The target is the Streptococcus helicase BlpT, possibly a single domain of it: MNTVLFQARANRLIEDVLKAFQLDKRGTMDELRLEKHLQEILQVLNESTDINRLTIRLEKFYQNASFLIGLGDVQLSEATKRAWRAYDQFHYDQVKPKLLLHGNTRLG

The starting antibody Fv, with each chain numbered sequentially: VH: EVQLVESGGGLVQPGGSLRLSCAASGFTFSSYSMNWVRQAPGKGLEWVSWISEDGDITYYADSVKGRFTISRDNAKNSLSLQMNSLRDEDTAVYYCAREIETEYKLGLDVWGQGTTVTVSS VL: DIQMTQSPSSVSASVGDRVTITCRASQGFNIVVAWYQQKPGKAPKFLIYANTELDSGVPSRFSGSGSGTDFTLTISSLQPEDFATYYCLQLNSRPPTFGGGTKVEIK

The predicted pose of the binder on its target:
Amino acid sequence: MNTVLFQARANRLIEDVLKAFQLDKRGTMDELRLEKHLQEILQVLNESTDINRLTIRLEKFYQNASFLIGLGDVQLSEATKRAWRAYDQFHYDQVKPKLLLHGNTRLG
Amino acid sequence: EVQLVESGGGLVQPGGSLRLSCAASGFTFSSYSMNWVRQAPGKGLEWVSWISEDGDITYYADSVKGRFTISRDNAKNSLSLQMNSLRDEDTAVYYCAREIETEYKLGLDVWGQGTTVTVSS
Amino acid sequence: DIQMTQSPSSVSASVGDRVTITCRASQGFNIVVAWYQQKPGKAPKFLIYANTELDSGVPSRFSGSGSGTDFTLTISSLQPEDFATYYCLQLNSRPPTFGGGTKVEIK
């Protein structure tokens, strides 16, 4: 994938999650944490940063967000679930392979 | 023969309302997000609104937020723009446009021919 | 919001000339730009996506280049059918924003 397209798609998909989630959230501690993670990764995506660092930051974001969505006190509307699934598919297809190409050890 | 056809334009007074439609054919409409883009006479292109494939997520330009509502009916292959509280600056040709987003391609790849909205006293 | 500043606003050129159109983003990094051609009375036509890639059927005299915040559309040898207005569009974040346009006139 074109590096410029990679960053732009990540940004738009995560923006979609954040905006949908902000309409849903009820303000639990875990929901505030999820919102913070979404906001922080969007800030990273809008800064000057190289693709290798961005890929690592996206993986950290993904692990934190997936933990909260799967095991946290977080409720997602159907719209937010669809937005998250779109990012999740992008992460699987585009982010994970870039980590493998750089020889990073997978921690499971 | 992918095609988009806009309709519903016309002359309206300031403060009035108008509903635009866009009929889609030749592709699986429900698989694509959709946009409205407008162009004032003699001016450039201005993005207006976006709607997700299933219609659950929408975005608007600040200039139209609160006044315009984008919607879609996937069973009828139709996109709509409800325009309320119209102003002189809303006078434009309005285009509907299909968004392509794949791992290789991103853009507004299919456009209708446009429908003209004139807001005039 | 990302503003796209496009220059020049117009250019007069002869058939065979090299024409260069620029577009600059107000902020951001690794901006994604699409380019469009619009002839009078017609809808825009998709020319270039992802900064450099030609859409299907676009003549090879068109090329896109640039990175960061500065982008260029080049017509290597202007043809009579290239008389049109050209727009860049940024697709990095919402709202997507167009440049102001460049009108290319055949002298």
């Amino acid at each position: 994938m074109n590096t410029v397209l990679f960053q732009a798609r990540a940004n738009r998909l995560i923006e979609d999650v954040l905006k949908a989630f902000q309409l849903d959230k009820r303000g639990t501690m875990d929901e505030l944490r999820l919102e913070k993670h979404l906001q922080e990764i969007l800030q990273v995506l809008n800064e000057s940063t190289d693709i290798n660092r961005l890929t690592i930051r996206l993986e950290k974001f993904y692990q934190n967000a997936s933990f909260l969505i799967g095991l946290g006190d977080v409720q997602l509307s159907e719209a937010t679930k669809r937005a998250w699934r779109a990012y999740d598919q992008f992460h699987y297809d585009q982010v994970k392979p870039k980590l493998l190409l750089h020889g990073n050890t997978r921690l499971g | 023969e992918v095609q988009l056809v806009e309709s519903g334009g016309g002359l309206v007074q300031p403060g009035g309302s108008l509903r635009l439609s866009c009929a889609a054919s030749g592709f699986t409409f429900s698989s694509y997000s959709m946009n409205w883009v407008r162009q004032a006479p003699g001016k450039g292109l201005e993005w207006v609104s976006w709607i997700s494939e299933d219609g659950d997520i929408t975005y608007y330009a600040d200039s139209v937020k609160g006044r315009f509502t984008i919607s879609r009916d996937n069973a009828k292959n139709s996109l709509s723009l409800q325009m309320n509280s119209l102003r002189d600056e809303d006078t434009a040709v309005y285009y509907c446009a299909r968004e392509i987003e794949t791992e290789y391609k991103l853009g507004l790849d299919v456009w209708g021919q446009g429908t003209t909205v004139t807001v005039s006293s | 919001d990302i503003q796209m500043t496009q220059s020049p606003s117009s250019v007069s050129a002869s058939v065979g000339d090299r024409v260069t159109i620029t577009c600059r983003a107000s902020q951001g990094f690794n901006i994604v730009v699409a380019w469009y051609q619009q002839k009078p009375g017609k809808a825009p036509k998709f020319l270039i996506y992802a900064n450099t890639e030609l859409d299907s059927g676009v003549p090879s005299r068109f090329s896109g280049s640039g990175s960061g915040t500065d982008f260029t559309l080049t017509i290597s040898s202007l043809q009579p059918e290239d008389f049109a207005t050209y727009y860049c569009l940024q697709l990095n974040s919402r709202p997507p924003t167009f440049g102001g346009g460049t009108k290319v006139e055949i002298k």

All structures and binding effects here are computed estimates, and none has been tested by experiment.

Problem: Does VL R94A, in CDR-L3, improve binding over the starting baseline?

Solution: No, a regression is predicted. VL Arg94 forms a salt bridge with target Asp16 and a backbone hydrogen bond to Glu15, despite lying near the like-charged Arg12. The mutant cannot be placed reliably on the target, suggesting that the bridge helps anchor the antibody.

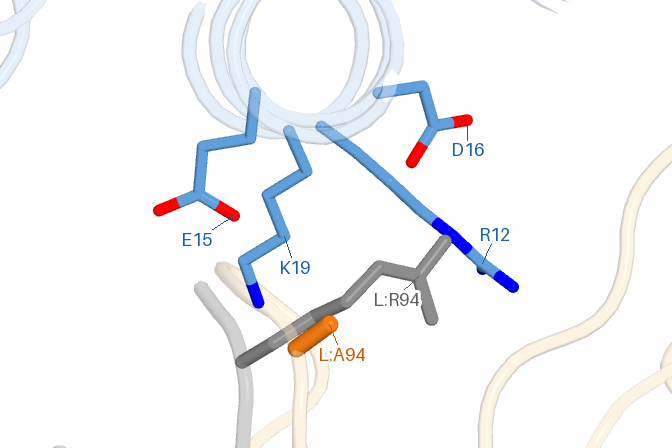
VL R94A, old side chain gray and new orange, with target Arg12, Glu15, Asp16 and Lys19 in blue. Dashes in these pictures mark polar contacts in a single prediction; only those that persist from model to model count as bonds in the text.

Problem: Is VL I31M, in CDR-L1, better, worse or the same as the baseline?

Solution: About the same, by prediction. Either side chain only grazes target Val4, and contact shifts elsewhere bring no net benefit.

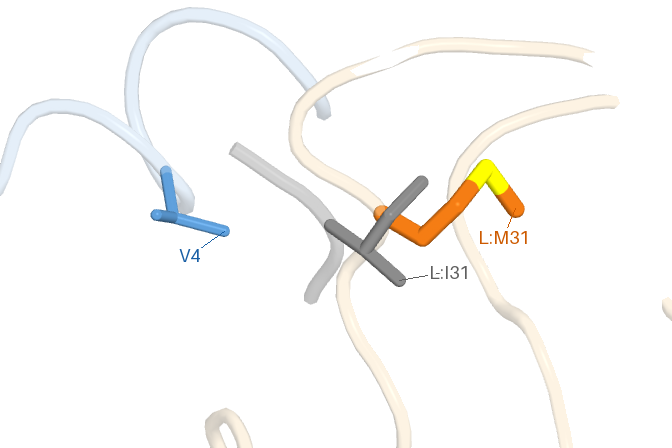
VL I31M beside target Val4.

Problem: Would VH K105L, in CDR-H3, make the binder better?

Solution: Probably not; the model looks worse. VH Lys105 has only marginal contact with target Leu5, yet the mutant has no dependable binding orientation. The contacts do not explain why.

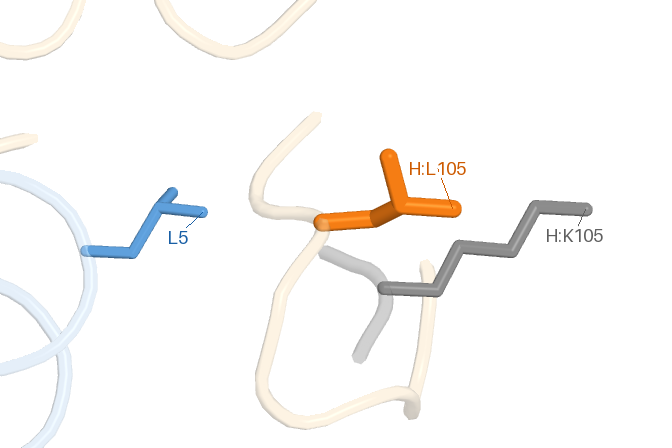
VH K105L beside target Leu5.

Problem: Would VL R94S tighten or loosen the grip on the target?

Solution: It is predicted to loosen it. As with alanine, the antibody's placement becomes uncertain. A small polar group apparently cannot replace the long, charged side chain that reaches target Asp16.

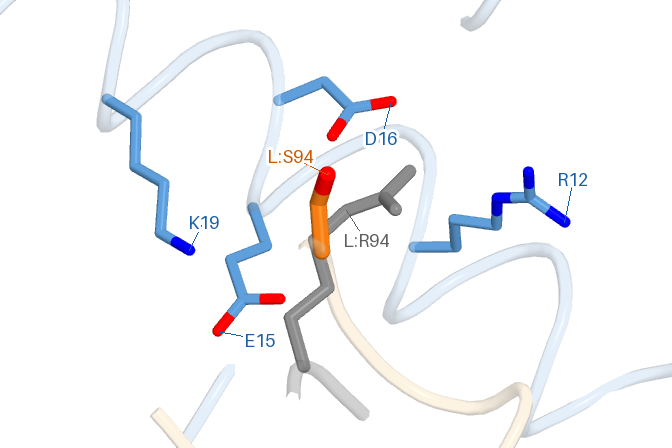
VL R94S with target Arg12, Glu15, Asp16 and Lys19.

Problem: Does VL N92F, in CDR-L3, represent an improvement in binding?

Solution: Yes, a large predicted improvement, and this mutant becomes the baseline. Asparagine offers only a backbone hydrogen bond to target Asn11. Phenylalanine keeps it and lies against target Gln7, Ala8, Asn11 and Asn46, probably burying more helical surface. Nearby, VL Phe29 gains a bond between its backbone and that of target Asn46.

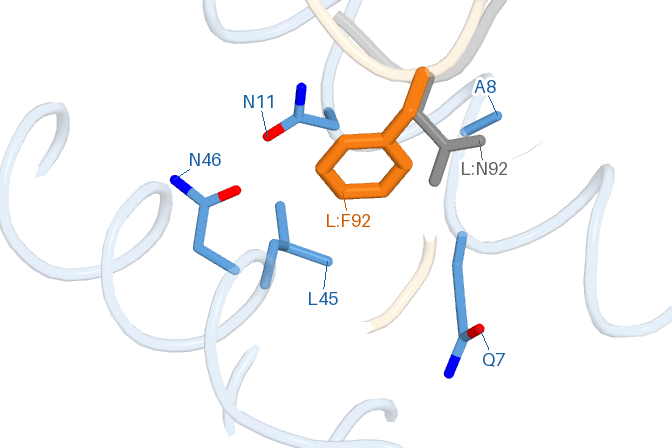
VL N92F with target Gln7, Ala8, Asn11, Leu45 and Asn46.

Problem: Is VL F92L better, worse or the same as the baseline?

Solution: Far worse, as modeled. Leucine still meets target Ala8 and Asn11 but loses Gln7 and Asn46, and the VL Phe29 backbone bond disappears. Hydrophobicity alone seems insufficient without the ring's breadth.

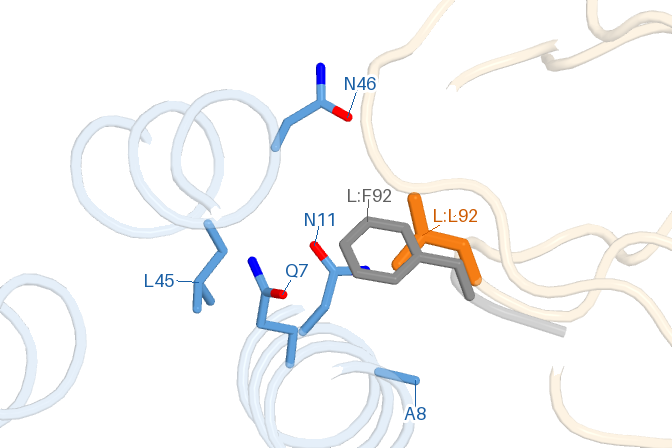
VL F92L with target Gln7, Ala8, Asn11, Leu45 and Asn46.

Problem: Would VH Y59E, in CDR-H2, make the binder better?

Solution: Probably not; predicted binding is much worse. VH Tyr59 hydrogen-bonds to target Asp16 and rests against Lys19. Glutamate gives up both contacts and puts a negative charge near that aspartate, which likely repels it.

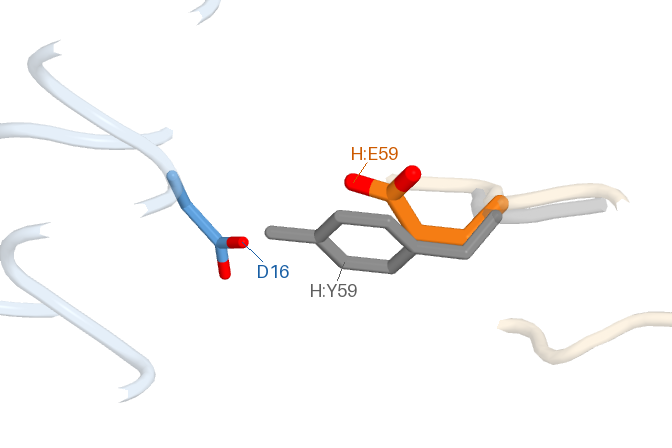
VH Y59E near target Asp16, with the old binder overlaid on the new pose.

Problem: Would VL N30P, in CDR-L1, tighten or loosen the grip?

Solution: Neither, the prediction suggests. Proline stays against target Gln7 but drops asparagine's hydrogen bonds to the target backbone at Leu45 and Ser48. The VL Phe29 backbone bond also goes. These bonds may add little, or proline's rigidity may compensate.

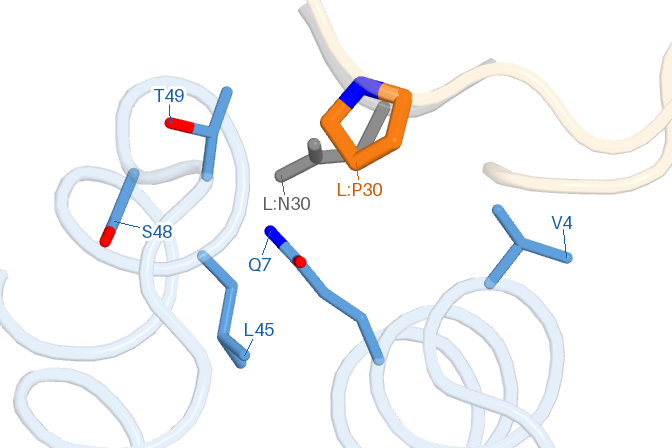
VL N30P with target Val4, Gln7, Leu45, Ser48 and Thr49.

Problem: Does VL F29K, in CDR-L1, improve binding?

Solution: Yes, an improvement is predicted, and the mutation joins the baseline. Lysine preserves the backbone bond with target Asn46 and the contact with Glu47, while VL Asn30 gains a hydrogen bond to the target's Asn46 backbone. A positive charge may suit the nearby glutamate, although no salt bridge appears.

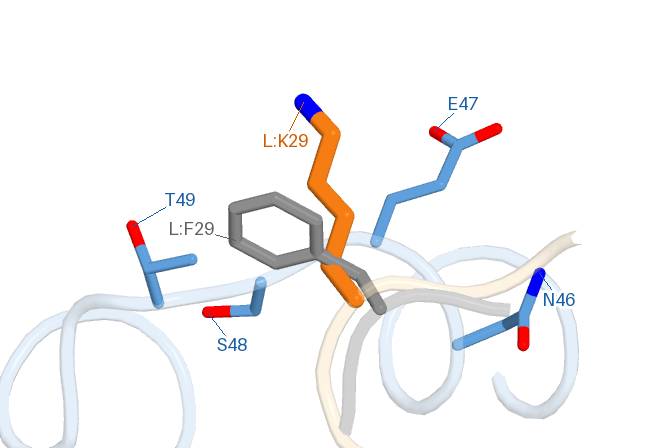
VL F29K with target Asn46, Glu47, Ser48 and Thr49.

Problem: Is VL L91W, in CDR-L3, better, worse or the same as the baseline?

Solution: Worse, by prediction. The backbone of VL Leu91 hydrogen-bonds to target Arg12, whereas tryptophan simply presses against that arginine. Its bulk may disturb the geometry the bond needs.

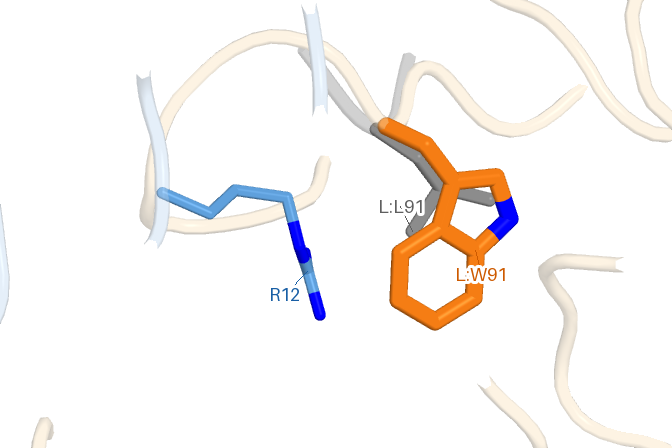
VL L91W beside target Arg12.

Problem: Would VL S93K, in CDR-L3, make the binder better?

Solution: Probably not; modeled binding looks unchanged. Lysine loses serine's hydrogen bond to target Glu15 and only skims Asn11 and Glu15. VL Arg94 settles against that glutamate, perhaps offsetting the loss.

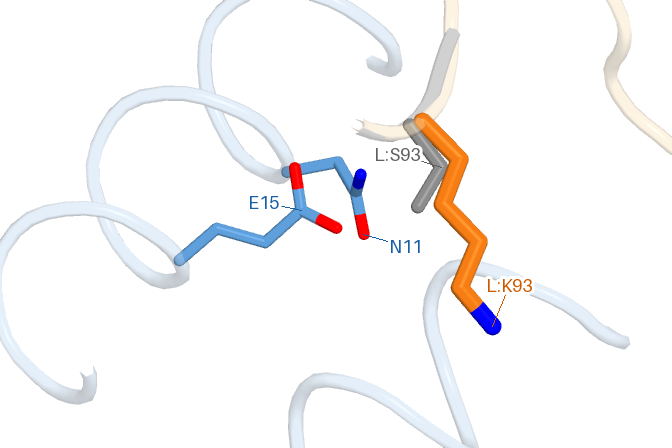
VL S93K with target Asn11 and Glu15.

Problem: Would VH Y104I, in CDR-H3, tighten or loosen the grip?

Solution: Neither is expected. Tyrosine and isoleucine both just brush target Leu5, so the ring seems to contribute little.

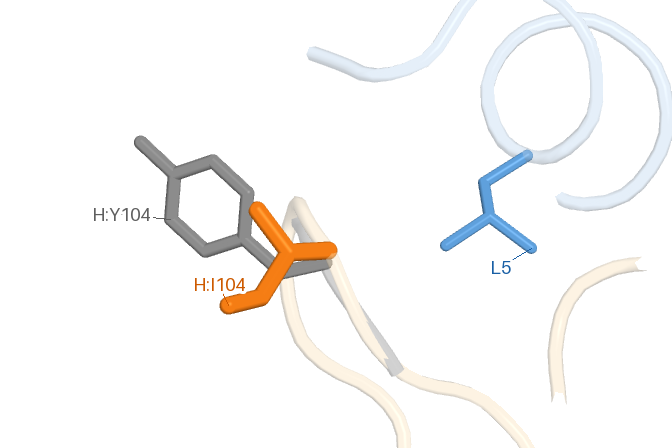
VH Y104I beside target Leu5.

Problem: With VL Lys29 in place, does VL F92L improve binding?

Solution: No, the model gives a regression. Leucine retains packing with target Ala8 and Asn11 but loses Gln7, Leu45 and Asn46, along with its backbone bond to Asn11. Again, the ring appears better able to span these two stretches of the target.

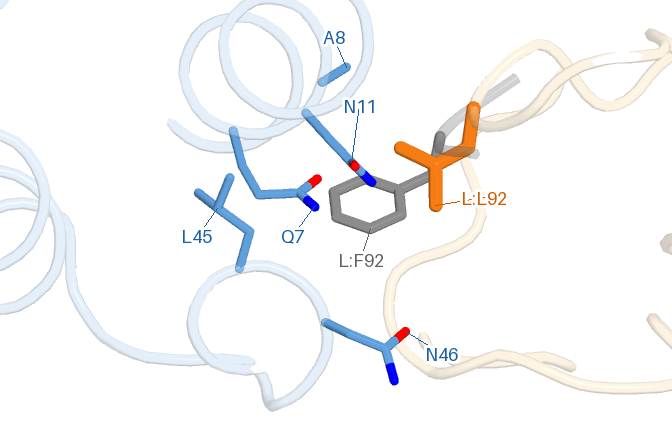
VL F92L with target Gln7, Ala8, Asn11, Leu45 and Asn46.

Problem: Is VL G28Y, in CDR-L1, better, worse or the same as the baseline?

Solution: Worse, as computed. Glycine scarcely reaches target Asn46 while tyrosine lies against it, so the contacts alone do not explain the decline. The loop may need glycine's small size or backbone freedom.

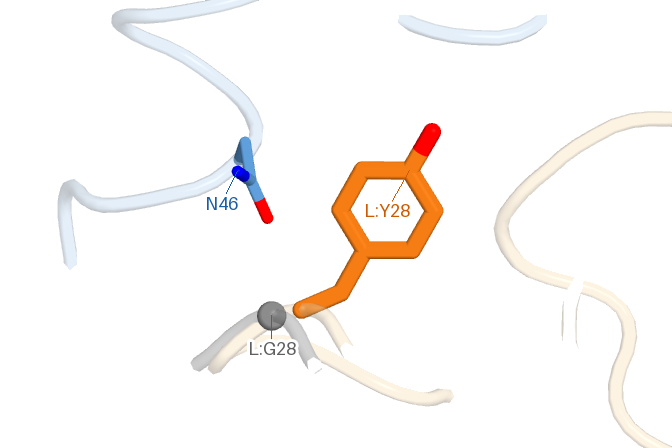
VL G28Y beside target Asn46.

Problem: Would VH D56E, in CDR-H2, make the binder better?

Solution: Probably not; the prediction is about unchanged. Both acids touch target Ala79, but glutamate trades the salt bridge with target Arg82 for simple packing. That bridge seems dispensable.

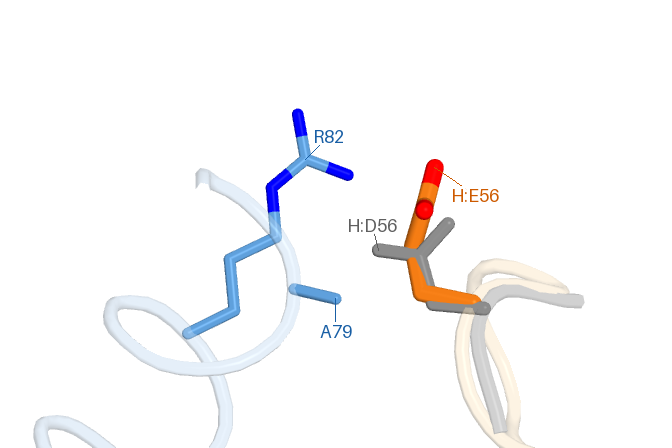
VH D56E with target Ala79 and Arg82.

Problem: Would VH E101Y, in CDR-H3, tighten or loosen the grip?

Solution: It is predicted to loosen it greatly. VH Glu101 forms a salt bridge with target Arg12. Tyrosine instead leans on target Arg9 and Arg12 and hydrogen-bonds to the Arg9 backbone, while VH Leu106 loses its packing against target Leu5. The new contacts apparently cannot replace a negative charge at this basic patch.

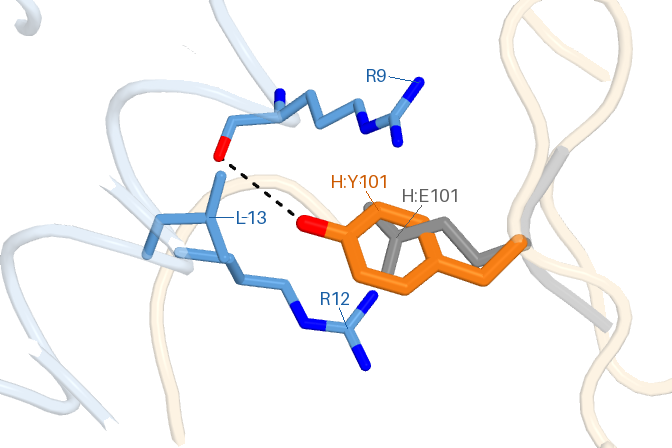
VH E101Y with target Arg9, Arg12 and Leu13.

Problem: Does VH D54A, in CDR-H2, represent an improvement in binding?

Solution: Yes, a predicted improvement, which is carried into the baseline. Alanine replaces a salt bridge to target Arg82 with packing against it. Since VH Asp56 still pairs with that arginine, a second acid may cost more to strip of water than it returns.

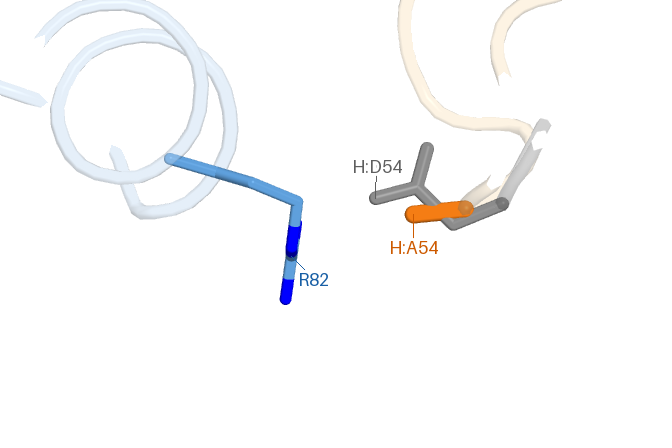
VH D54A beside target Arg82.

Problem: Is VH Y104S better, worse or the same as the baseline?

Solution: About the same, in the model. Serine, like tyrosine, hardly meets target Leu5. Together with the isoleucine mutant, this suggests a tolerant position.

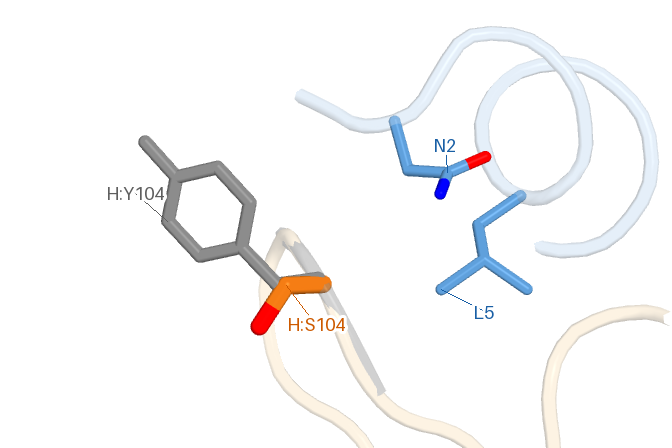
VH Y104S with target Asn2 and Leu5.

The best design combines VL N92F, VL F29K and VH D54A, and is predicted to bind far better than the start, with a confidently modeled interface: VH: EVQLVESGGGLVQPGGSLRLSCAASGFTFSSYSMNWVRQAPGKGLEWVSWISEAGDITYYADSVKGRFTISRDNAKNSLSLQMNSLRDEDTAVYYCAREIETEYKLGLDVWGQGTTVTVSS VL: DIQMTQSPSSVSASVGDRVTITCRASQGKNIVVAWYQQKPGKAPKFLIYANTELDSGVPSRFSGSGSGTDFTLTISSLQPEDFATYYCLQLFSRPPTFGGGTKVEIK

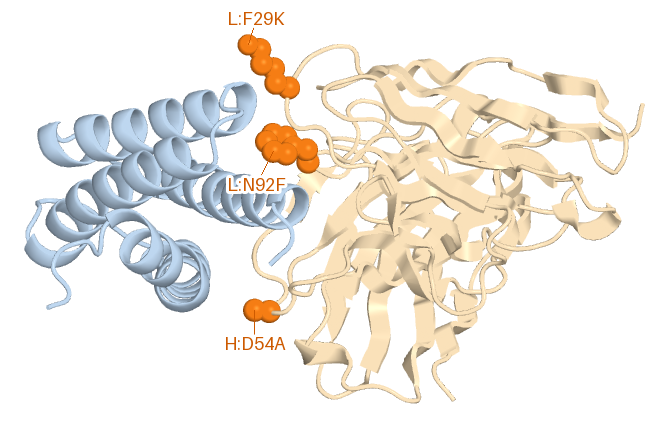
The final complex, target pale blue and binder pale orange, with side chains changed from the start as orange spheres.

For this target, the predictions favor a broad aromatic side chain at VL 92, where phenylalanine spans target Gln7, Ala8, Asn11, Leu45 and Asn46. They also favor matched charges along the target helix: an acid at VH 101 facing target Arg9 and Arg12, and arginine at VL 94 facing target Asp16, with VH Tyr59 hydrogen-bonding to the same aspartate. Lysine is preferred to phenylalanine at VL 29, and alanine to aspartate at VH 54. VL 30, 31 and 93 and VH 56 and 104 tolerate the mutations tried.

The predictions argue against small side chains at VL 94, leucine at VL 92 or VH 105, an acid at VH 59, and bulky aromatics at VL 28, VL 91 or VH 101, even where those rings add contact.